# Shaping a nanobody against an acyl-CoA thioesterase

A phenylalanine sits on a strand of the target, an acyl-CoA thioesterase from an Ignavibacteriota bacterium, with several glutamates nearby. This mixture of aromatic and acidic surface was the site for a nanobody of 122 residues. All structures and outcomes described here came from model predictions, and none from an experiment.

Target sequence (possibly one domain of the protein): MYSVEYKVMFSDTDPGGIMFFANYFKIAHFAYEQFFASFNLKKNYFQNDEFVIPIINSNGDFKAPVKFGDTIICGVFVEKIGTTSFTLNYELLVNDRIAAEIKTTHVFVKKSDFKKAELPEDLKECLKQHSI

Starting nanobody: QVQLQESGGGLVQAGGSLRLSCAASGTTIDVYRFGWYRQAPGKEREFVATITGSGYKRYADSVKGRFTISRDNAKNTVYLQMNSLKPEDTAVYYCAVITFKPNSNSPEAAYWGQGTQVTVSS

The two are predicted to dock like this:
């Protein structure tokens, strides 16, 4: 399972002094970007003229408050690999406790016709190595 | 502060079954990722199974299909059901709370139990 560290900023919190719920998704997306970078693929699937990988669904389960100055360990793993899609799961830990669980579903799409496309084999192989 | 105590180990004949229990105290278990590890004499401690906060399960290849990890949040207990036991499964079994170091693919235990001996005779 791939993981990253994120130190909670003052700007991540709400007036009550705890993490504003939307910032859990931003932190998960940060982990997603680092996760893909760790594959060291020659093709950059985030910046190219041929494909885009939109998120079509997300879910959050918020189990404990997170405060300014906390350090999050965000684990990323692949829950599901479809023909044209994949689902990532994120466990956000503070002091070894799960503070939040995030899920995102991603679809591989050609820019030329805006239709779903099969996951490239190089990407699929990397995703399989990080499956549950 | 989490404290873990394993039980249910013992001597069993090859092909037999055992159920290990890991009782947690000091908190509720639903907010932790748990794992089972084992250590045979003269060997390094090795991964056996893990259960995520969401209930997803992963197993070492050597035990896949024979062992099942589960949890009972009401009893604050994690279980390892071990079926079709082999002499190679002989080890001290440890329950652990699992975390990861930043930028690492390797799991790391934050808290360990004391261990329970499992001996599988032929």
């Amino acid at each position: 399972m791939y993981s990253v560290e994120y130190k909670v900023m003052f700007s991540d919190t709400d007036p009550g002094g705890i993490m504003f719920f939307a910032n859990y998704f931003k932190i998960a997306h940060f982990a997603y970007e680092q996760f893909f970078a760790s594959f060291n693929l020659k093709k950059n699937y985030f910046q190219n003229d041929e494909f885009v990988i939109p998120i079509i669904n997300s879910n959050g389960d918020f189990k404990a408050p997170v405060k300014f100055g906390d350090t999050i360990i965000c684990g990323v793993f692949v829950e599901k690999i479809g023909t044209t899609s994949f689902t990532l799961n994120y466990e956000l830990l503070v002091n070894d406790r799960i503070a939040a669980e995030i899920k995102t579903t991603h679809v591989f799409v050609k820019k030329s016709d805006f239709k779903k496309a099969e996951l490239p084999e190089d990407l699929k192989e990397c995703l399989k190595q990080h499956s549950i | 502060q989490v404290q873990l105590q394993e039980s249910g180990g013992g001597l069993v004949q090859a092909g037999g079954s055992l159920r290990l229990s890991c009782a947690a105290s000091g908190t509720t278990i639903d907010v932790y990722r748990f794992g089972w590890y084992r250590q045979a004499p003269g060997k390094e401690r090795e991964f056996v199974a893990t259960i995520t906060g969401s209930g997803y399960k992963r197993y070492a290849d050597s035990v896949k299909g024979r062992f099942t990890i589960s949890r009972d949040n009401a009893k604050n207990t994690v279980y390892l059901q071990m079926n079709s036991l082999k002499p190679e499964d002989t080890a001290v079994y440890y329950c652990a709370v699992i975390t990861f170091k930043p930028n690492s693919n390797s799991p790391e235990a934050a808290y360990w139990g004391q261990g329970t001996q499992v001996t599988v005779s032929s």

Residues are numbered sequentially along each chain, without an antibody numbering scheme. Every mutation was in the binder, and each step was compared with the baseline, the best design up to that point.

## 1. Positions 33, 54 and 56

The first step changed R to Y at position 33, S to Y at position 54 and Y to F at position 56. In CDR1, R33 had formed a salt bridge with target E91 and touched M1. In CDR2, S54 had hydrogen-bonded to target E101, while Y56 bonded to target E79 and lay against F77 and I132.

Predicted affinity fell, and the variant could not be placed reliably on the target. Disturbing the partners of these glutamates together probably cost too much polar anchoring.

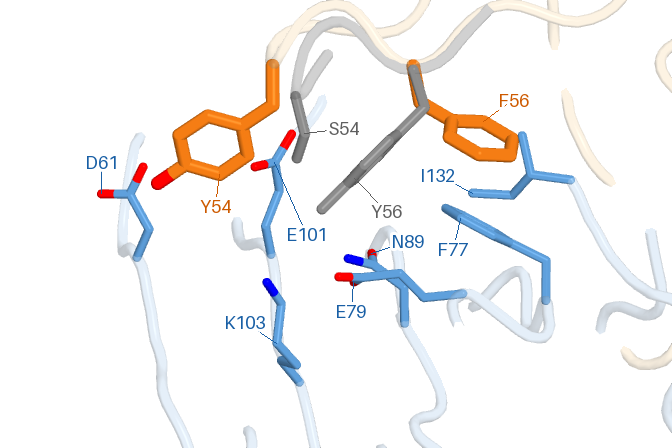
Y to F at position 56 and S to Y at position 54 are laid onto the earlier pose near target F77, E79 and E101, with old side chains gray, new ones orange and target residues blue. These views use one predicted model apiece and draw its polar contacts as dashes; the description keeps to bonds found in a majority of the models.

## 2. Position 101

Next came K to V at position 101, in CDR3, where the lysine's backbone had hydrogen-bonded to target S3.

The mutation was expected to reduce affinity, and no dependable binding mode emerged. Valine can make the same backbone bond, so the contacts did not explain the result.

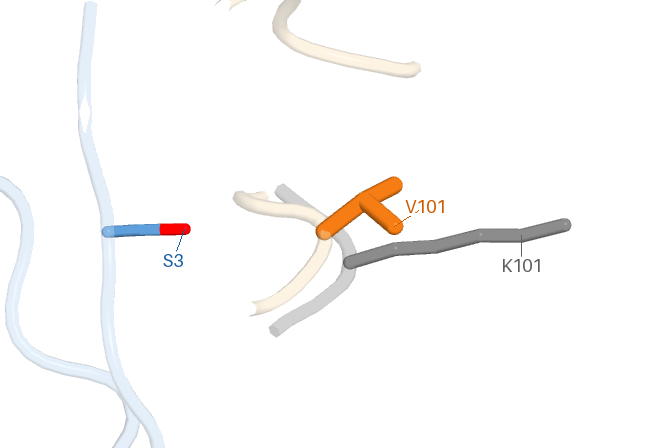
K to V at position 101 is shown beside target S3.

## 3. Positions 32, 33 and 110

This step combined Y to D at position 32, R to M at position 33 and A to N at position 110. Y32 had rested against target D96 and R97, R33 had paired with target E91, and A110 had touched target D96.

Predicted affinity dropped, with the binder's placement again uncertain. Methionine cannot form a salt bridge, and an aspartate near target D96 may have added repulsion.

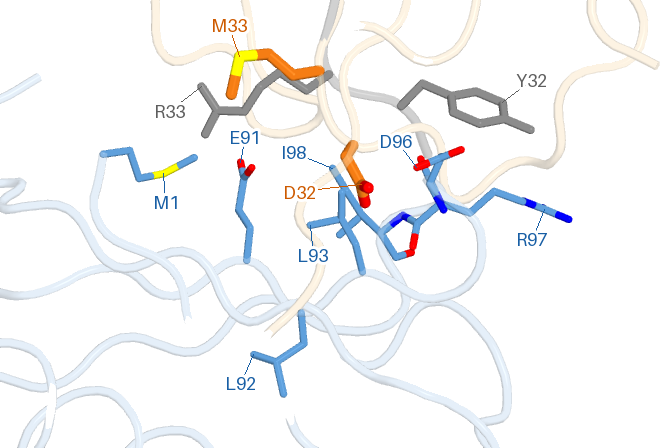
Y to D at position 32 and R to M at position 33 are laid onto the earlier pose near target E91, D96 and R97.

## 4. Positions 31, 52 and 57

The mutations were V to D at position 31, T to S at position 52 and K to T at position 57. V31 had leaned on target R97 and shared a backbone hydrogen bond with target I98. T52 had touched target F77, and K57 had grazed target I132.

Predicted affinity rose, and all three mutations entered the baseline. D31 kept the valine's contacts and added a salt bridge to target R97. S52 only brushed target E91 and E101, T57 made no lasting contact, and binder R33 now met target F77. The new charge pair was a plausible source of the gain, though it was not tested alone.

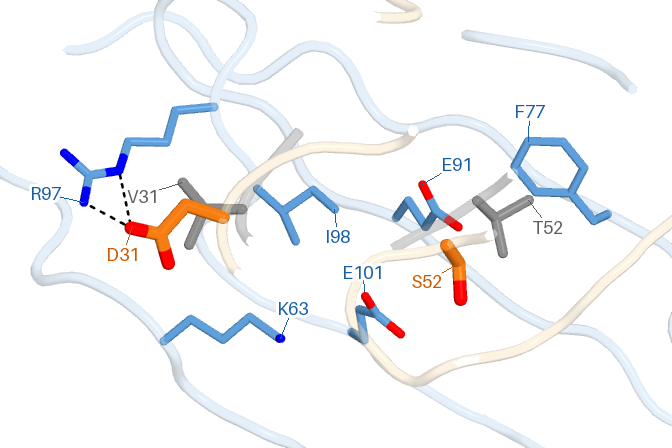
V to D at position 31 and T to S at position 52 are shown with target F77, E91, R97 and E101.

## 5. Positions 58, 103 and 105

Here the changes were R to Y at position 58, N to G at position 103 and N to S at position 105. R58 had touched target I132 and hydrogen-bonded to its backbone. N103 and N105 had made backbone bonds with target S3 and M1, respectively.

The set was expected to enhance affinity and was carried forward. Y58 stayed against target I132, S105 kept the bond to M1, and G103 had no stable contact. Binder F100 and P102 settled against target S3, although binder S104 lost its bonds there. An aromatic ring may suit the hydrophobic isoleucine, but the rearranged CDR3 could equally have been responsible.

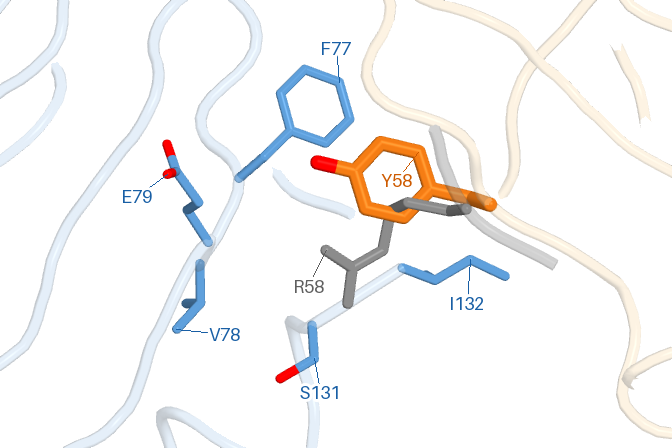
R to Y at position 58 is shown near target F77, E79 and I132.

## 6. Positions 31, 32 and 102

This variant carried D to T at position 31, Y to F at position 32 and P to S at position 102. D31 had been paired with target R97, Y32 had covered target D96 and R97, and P102 had lain against target S3, V4 and I73.

Predicted affinity declined. T31 offered target R97 a hydrogen bond in place of the salt bridge, F32 kept the ring contacts, and S102 bonded to target E5. Losing either the charge pair or the proline's rigidity could account for the decline.

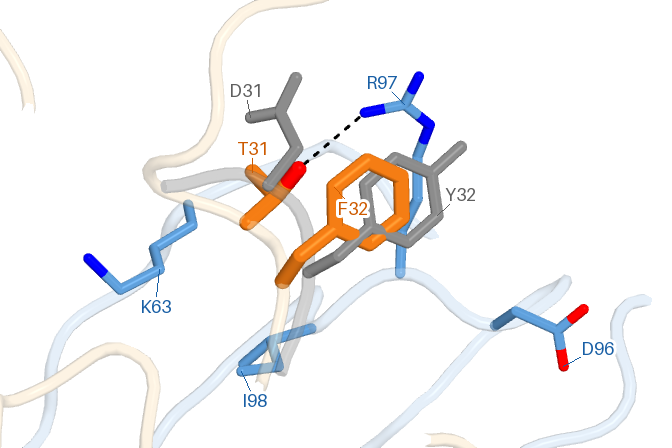
D to T at position 31 and Y to F at position 32 are shown beside target D96 and R97.

## 7. Position 106

A single mutation followed, S to R at position 106. This CDR3 serine had made only glancing contact with target M1.

Predicted affinity rose sharply, and the variant became the baseline. The arginine itself still only skimmed M1, so its own contacts did not explain the gain. Elsewhere, binder G103 formed a backbone bond with target S3, P102 shifted toward target E5, and R33 pressed against target E91. The effect may have been indirect, through the shape of CDR3 or added positive charge near an acidic site.

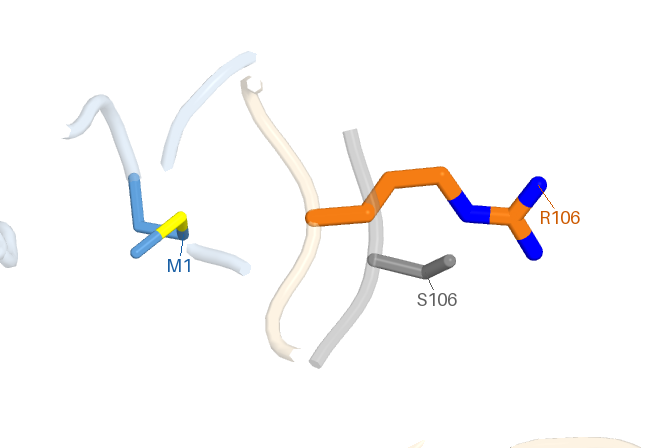
S to R at position 106 is shown near target M1.

## 8. Positions 30, 107 and 108

The step made D to S at position 30, P to F at position 107 and E to K at position 108. D30 had been at the fringe of target K63 and I98, P107 had touched target M1, and E108 had had no regular partner.

Predicted affinity was essentially unchanged, and the baseline stayed. F107 reached target F77 as well as M1, while S30 and K108 remained peripheral. The added contact may have been offset by losses, including that between binder F47 and target I132.

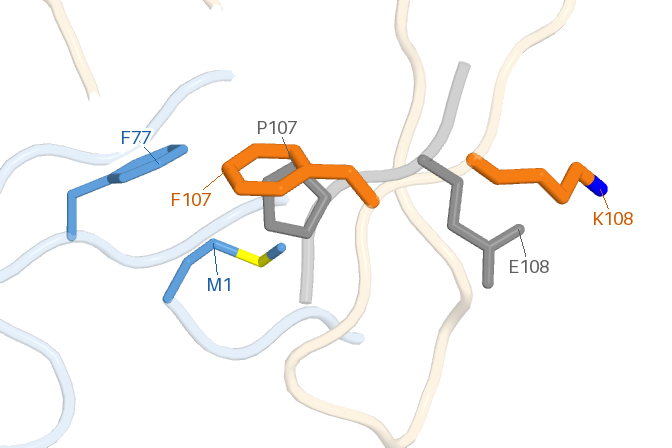
P to F at position 107 and E to K at position 108 are shown with target M1 and F77.

## 9. Positions 33, 56 and 99

The mutations were R to L at position 33, Y to A at position 56 and T to F at position 99. R33 had lain against target F77 while pairing with E91. Y56 had bonded to target E79 and touched N89, and T99 had bonded to target D96.

Together they were expected to reduce affinity greatly. L33 spread over target F77, E91, L93 and I98, A56 scarcely reached the target, and F99 touched D96 without bonding. Nonpolar groups were apparently poor replacements for the partners of these carboxylates.

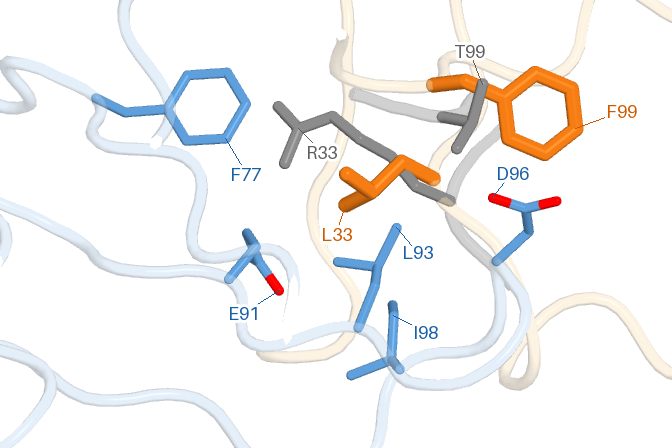
R to L at position 33 and T to F at position 99 are shown among target F77, E91, L93 and D96.

## 10. Positions 58, 99 and 107

Next were Y to W at position 58, T to N at position 99 and P to I at position 107. Y58 now rested on target F77 and I132, T99 on its hydrogen bond to target D96, and P107 on target M1.

A steep fall in predicted affinity followed. N99 and I107 preserved their predecessors' contacts, but W58 made no consistent contact, and framework F47 left target I132. The larger ring may not have fitted the tyrosine's place.

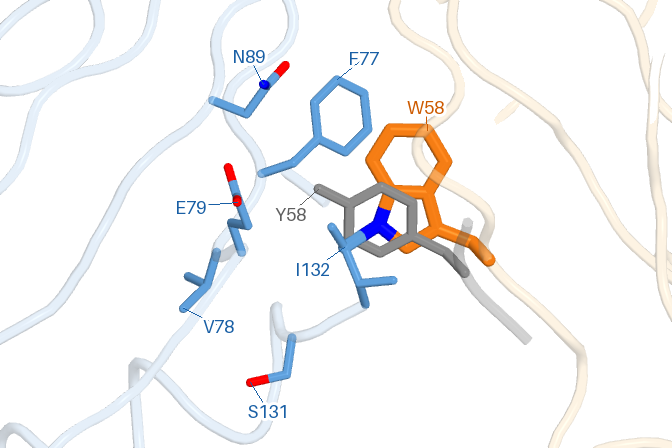
Y to W at position 58 is shown near target F77 and I132.

## 11. Position 98

The only change was I to V at position 98, in CDR3. This binder isoleucine had lightly touched target L93 and D96.

Predicted affinity fell substantially. V98 still brushed target L93, while binder P102 moved off target E5 and binder F47 lost target I132. So little direct contact did not explain so large an effect; the isoleucine may have supported the loop's shape.

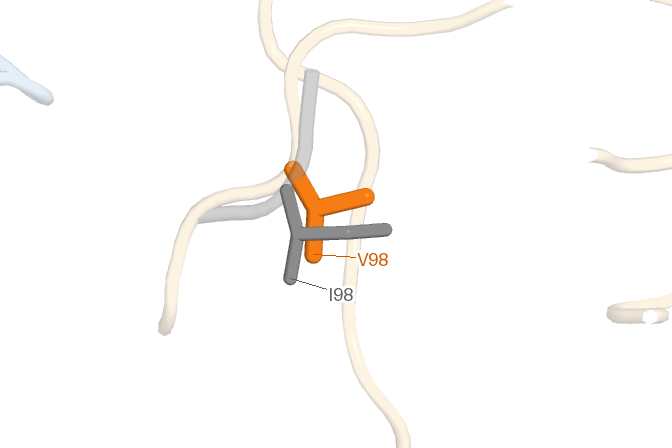
I to V at position 98 is shown, with no target residue close enough to draw.

## 12. Positions 54, 56 and 58

This step changed S to R at position 54, Y to L at position 56 and Y to D at position 58. S54 had bonded to target E101, Y56 to target E79, and Y58 had contacted target F77 and I132.

The combination was expected to reduce affinity. R54 still bonded to target E101 and added a salt bridge with D61 and a hydrogen bond with N59. However, L56 could not bond to target E79, and D58 no longer met F77. The arginine's new contacts seemingly failed to make up for the two tyrosines.

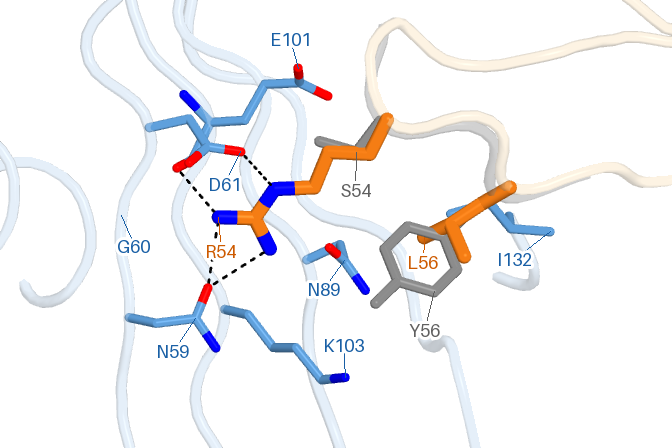
S to R at position 54 and Y to L at position 56 are shown with target N59, D61, N89 and E101.

## 13. Positions 58, 101 and 105

The variant had Y to D at position 58, K to V at position 101 and S to N at position 105. Y58 had spanned target F77 and I132, K101 had made a backbone bond to target S3, and S105 had hovered near target M1, Y2 and H130.

Predicted affinity dropped heavily. V101 retained the backbone bond and N105 gained one to target M1, but D58 touched only I132. An aspartate probably suited this hydrophobic patch poorly, although the valine had already lowered predicted affinity alone in step 2.

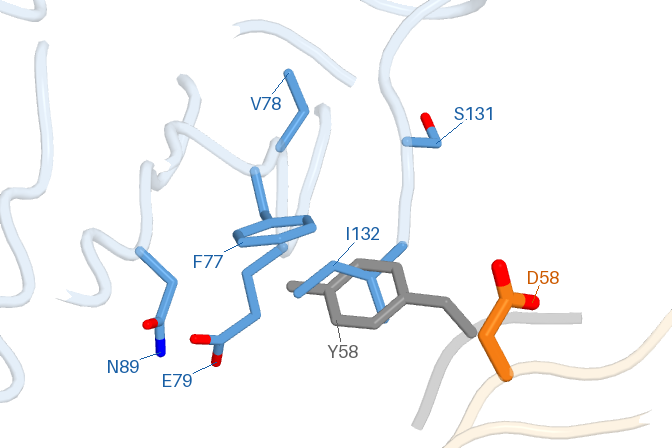
Y to D at position 58 is shown near target F77, E79 and I132.

## 14. Position 56

Y to L at position 56 was then tried alone. The tyrosine had hydrogen-bonded to target E79 and lain against E79 and N89.

This mutation was expected to reduce affinity severely. L56 touched both residues and also target I132, but the hydrogen bond was gone, as was the bond from binder G53 to target E91. The position probably needed the hydroxyl, the flat ring or both.

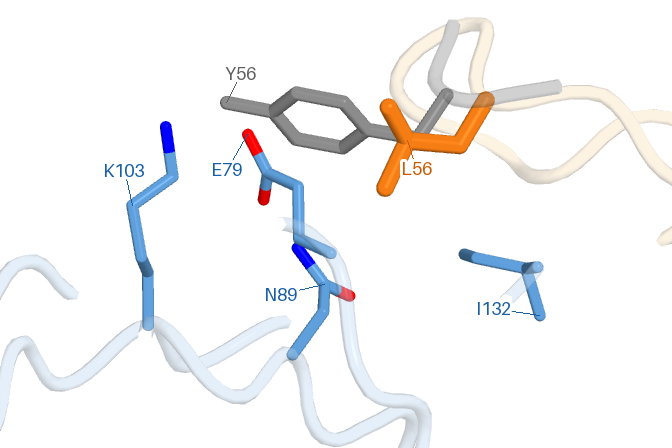
Y to L at position 56 is shown with target E79, N89 and I132.

## 15. Positions 27, 58 and 99

The changes were T to I at position 27, Y to H at position 58 and T to N at position 99. T27 had had no persistent contact, Y58 had touched target F77 and I132, and T99 had bonded to target D96.

Predicted affinity went down. I27 stayed clear of the target, and N99 kept the bond while also touching target L93. H58 reached target I132 but not F77, suggesting that the smaller, more polar ring covered the patch less well. The asparagine, shared with step 10, could also have contributed.

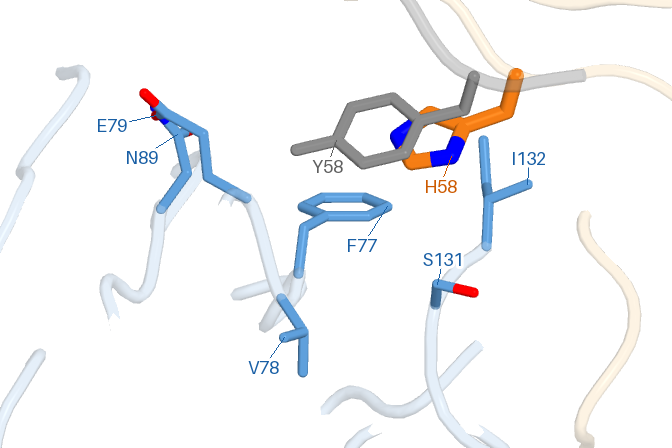
Y to H at position 58 is shown near target F77 and I132.

## 16. Position 28

This step made T to R at position 28, a CDR1 residue without a steady partner on the target.

Predicted affinity held about level, and the mutation was not kept. R28 found no partner either, which suggested that extra positive charge did not help just anywhere.

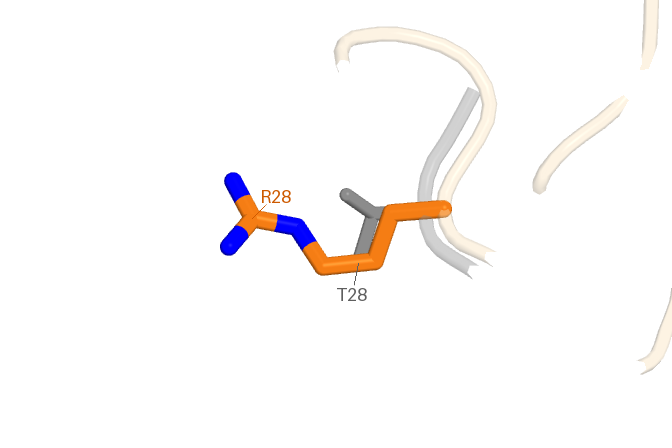
T to R at position 28 is shown, with no target residue close enough to draw.

## 17. Positions 33, 99 and 103

The mutations were R to I at position 33, T to H at position 99 and G to T at position 103. R33 had engaged target F77 and E91, T99 had bonded to target D96, and G103 had shared a backbone bond with target S3.

Predicted affinity fell a long way. I33 touched target E91, L93 and I98 but offered no salt bridge. H99 kept the bond to D96, while T103 drifted from the target and binder F100 lost target G75 and E91. Both the missing charge and a disturbed CDR3 were plausible causes.

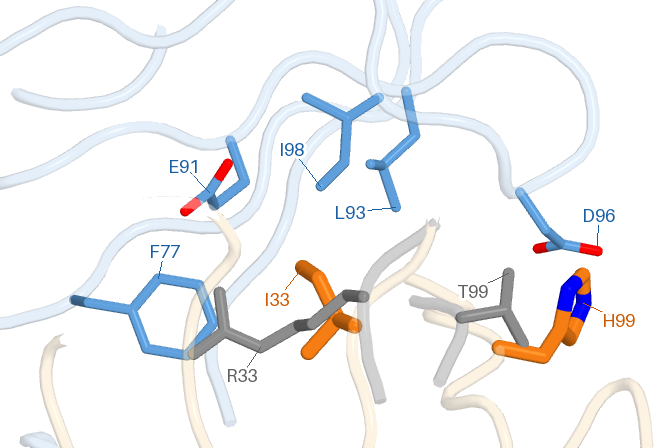
R to I at position 33 and T to H at position 99 are shown among target F77, E91, L93 and D96.

## What this target wants from a binder

The best design was the baseline from step 7, carrying D31, S52, T57, Y58, G103, S105 and R106. Its predicted affinity was far above that of the start, and its interface was modelled with confidence.

Final nanobody: QVQLQESGGGLVQAGGSLRLSCAASGTTIDDYRFGWYRQAPGKEREFVATISGSGYTYYADSVKGRFTISRDNAKNTVYLQMNSLKPEDTAVYYCAVITFKPGSSRPEAAYWGQGTQVTVSS

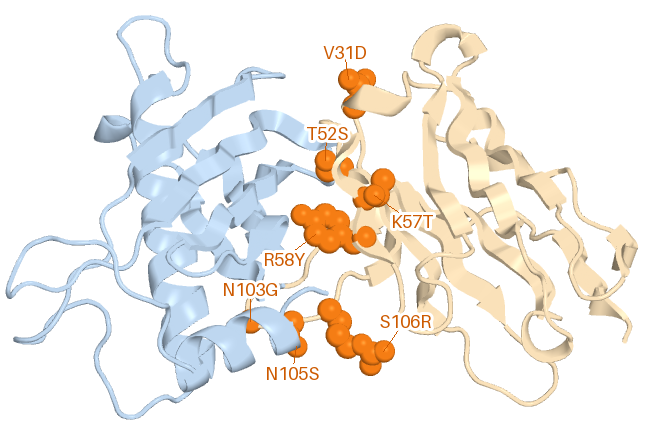
The whole final complex is shown with the target pale blue, the binder pale orange and the side chains that differ from the start as orange spheres.

The predictions favored charged or polar partners for the target's charges: binder D31 for target R97, R33 for E91, S54 for E101, Y56 for E79 and T99 for D96. Only the tyrosine among these was tested alone, so the other preferences rested on grouped mutations.

They also favored aromatic cover. Binder Y32 lay over target D96 and R97, and Y58 spanned target F77 and I132, with F47 also against I132. Binder F100, never mutated, contacted a broad patch including target I73, F77 and L93. The CDR3 backbone at positions 101, 103 and 104 bonded to target S3. Single mutations showed that binder I98, K101 and R106 mattered to predicted affinity despite little side-chain contact.

The predictions argued against removing the charge at position 33, replacing either CDR2 tyrosine, or putting valine at 98 or 101. Position 28 tolerated arginine, and 30, 107 and 108 tolerated a joint change. Extra hydrophobic contact did not make up for a lost polar bond to the target's acidic residues.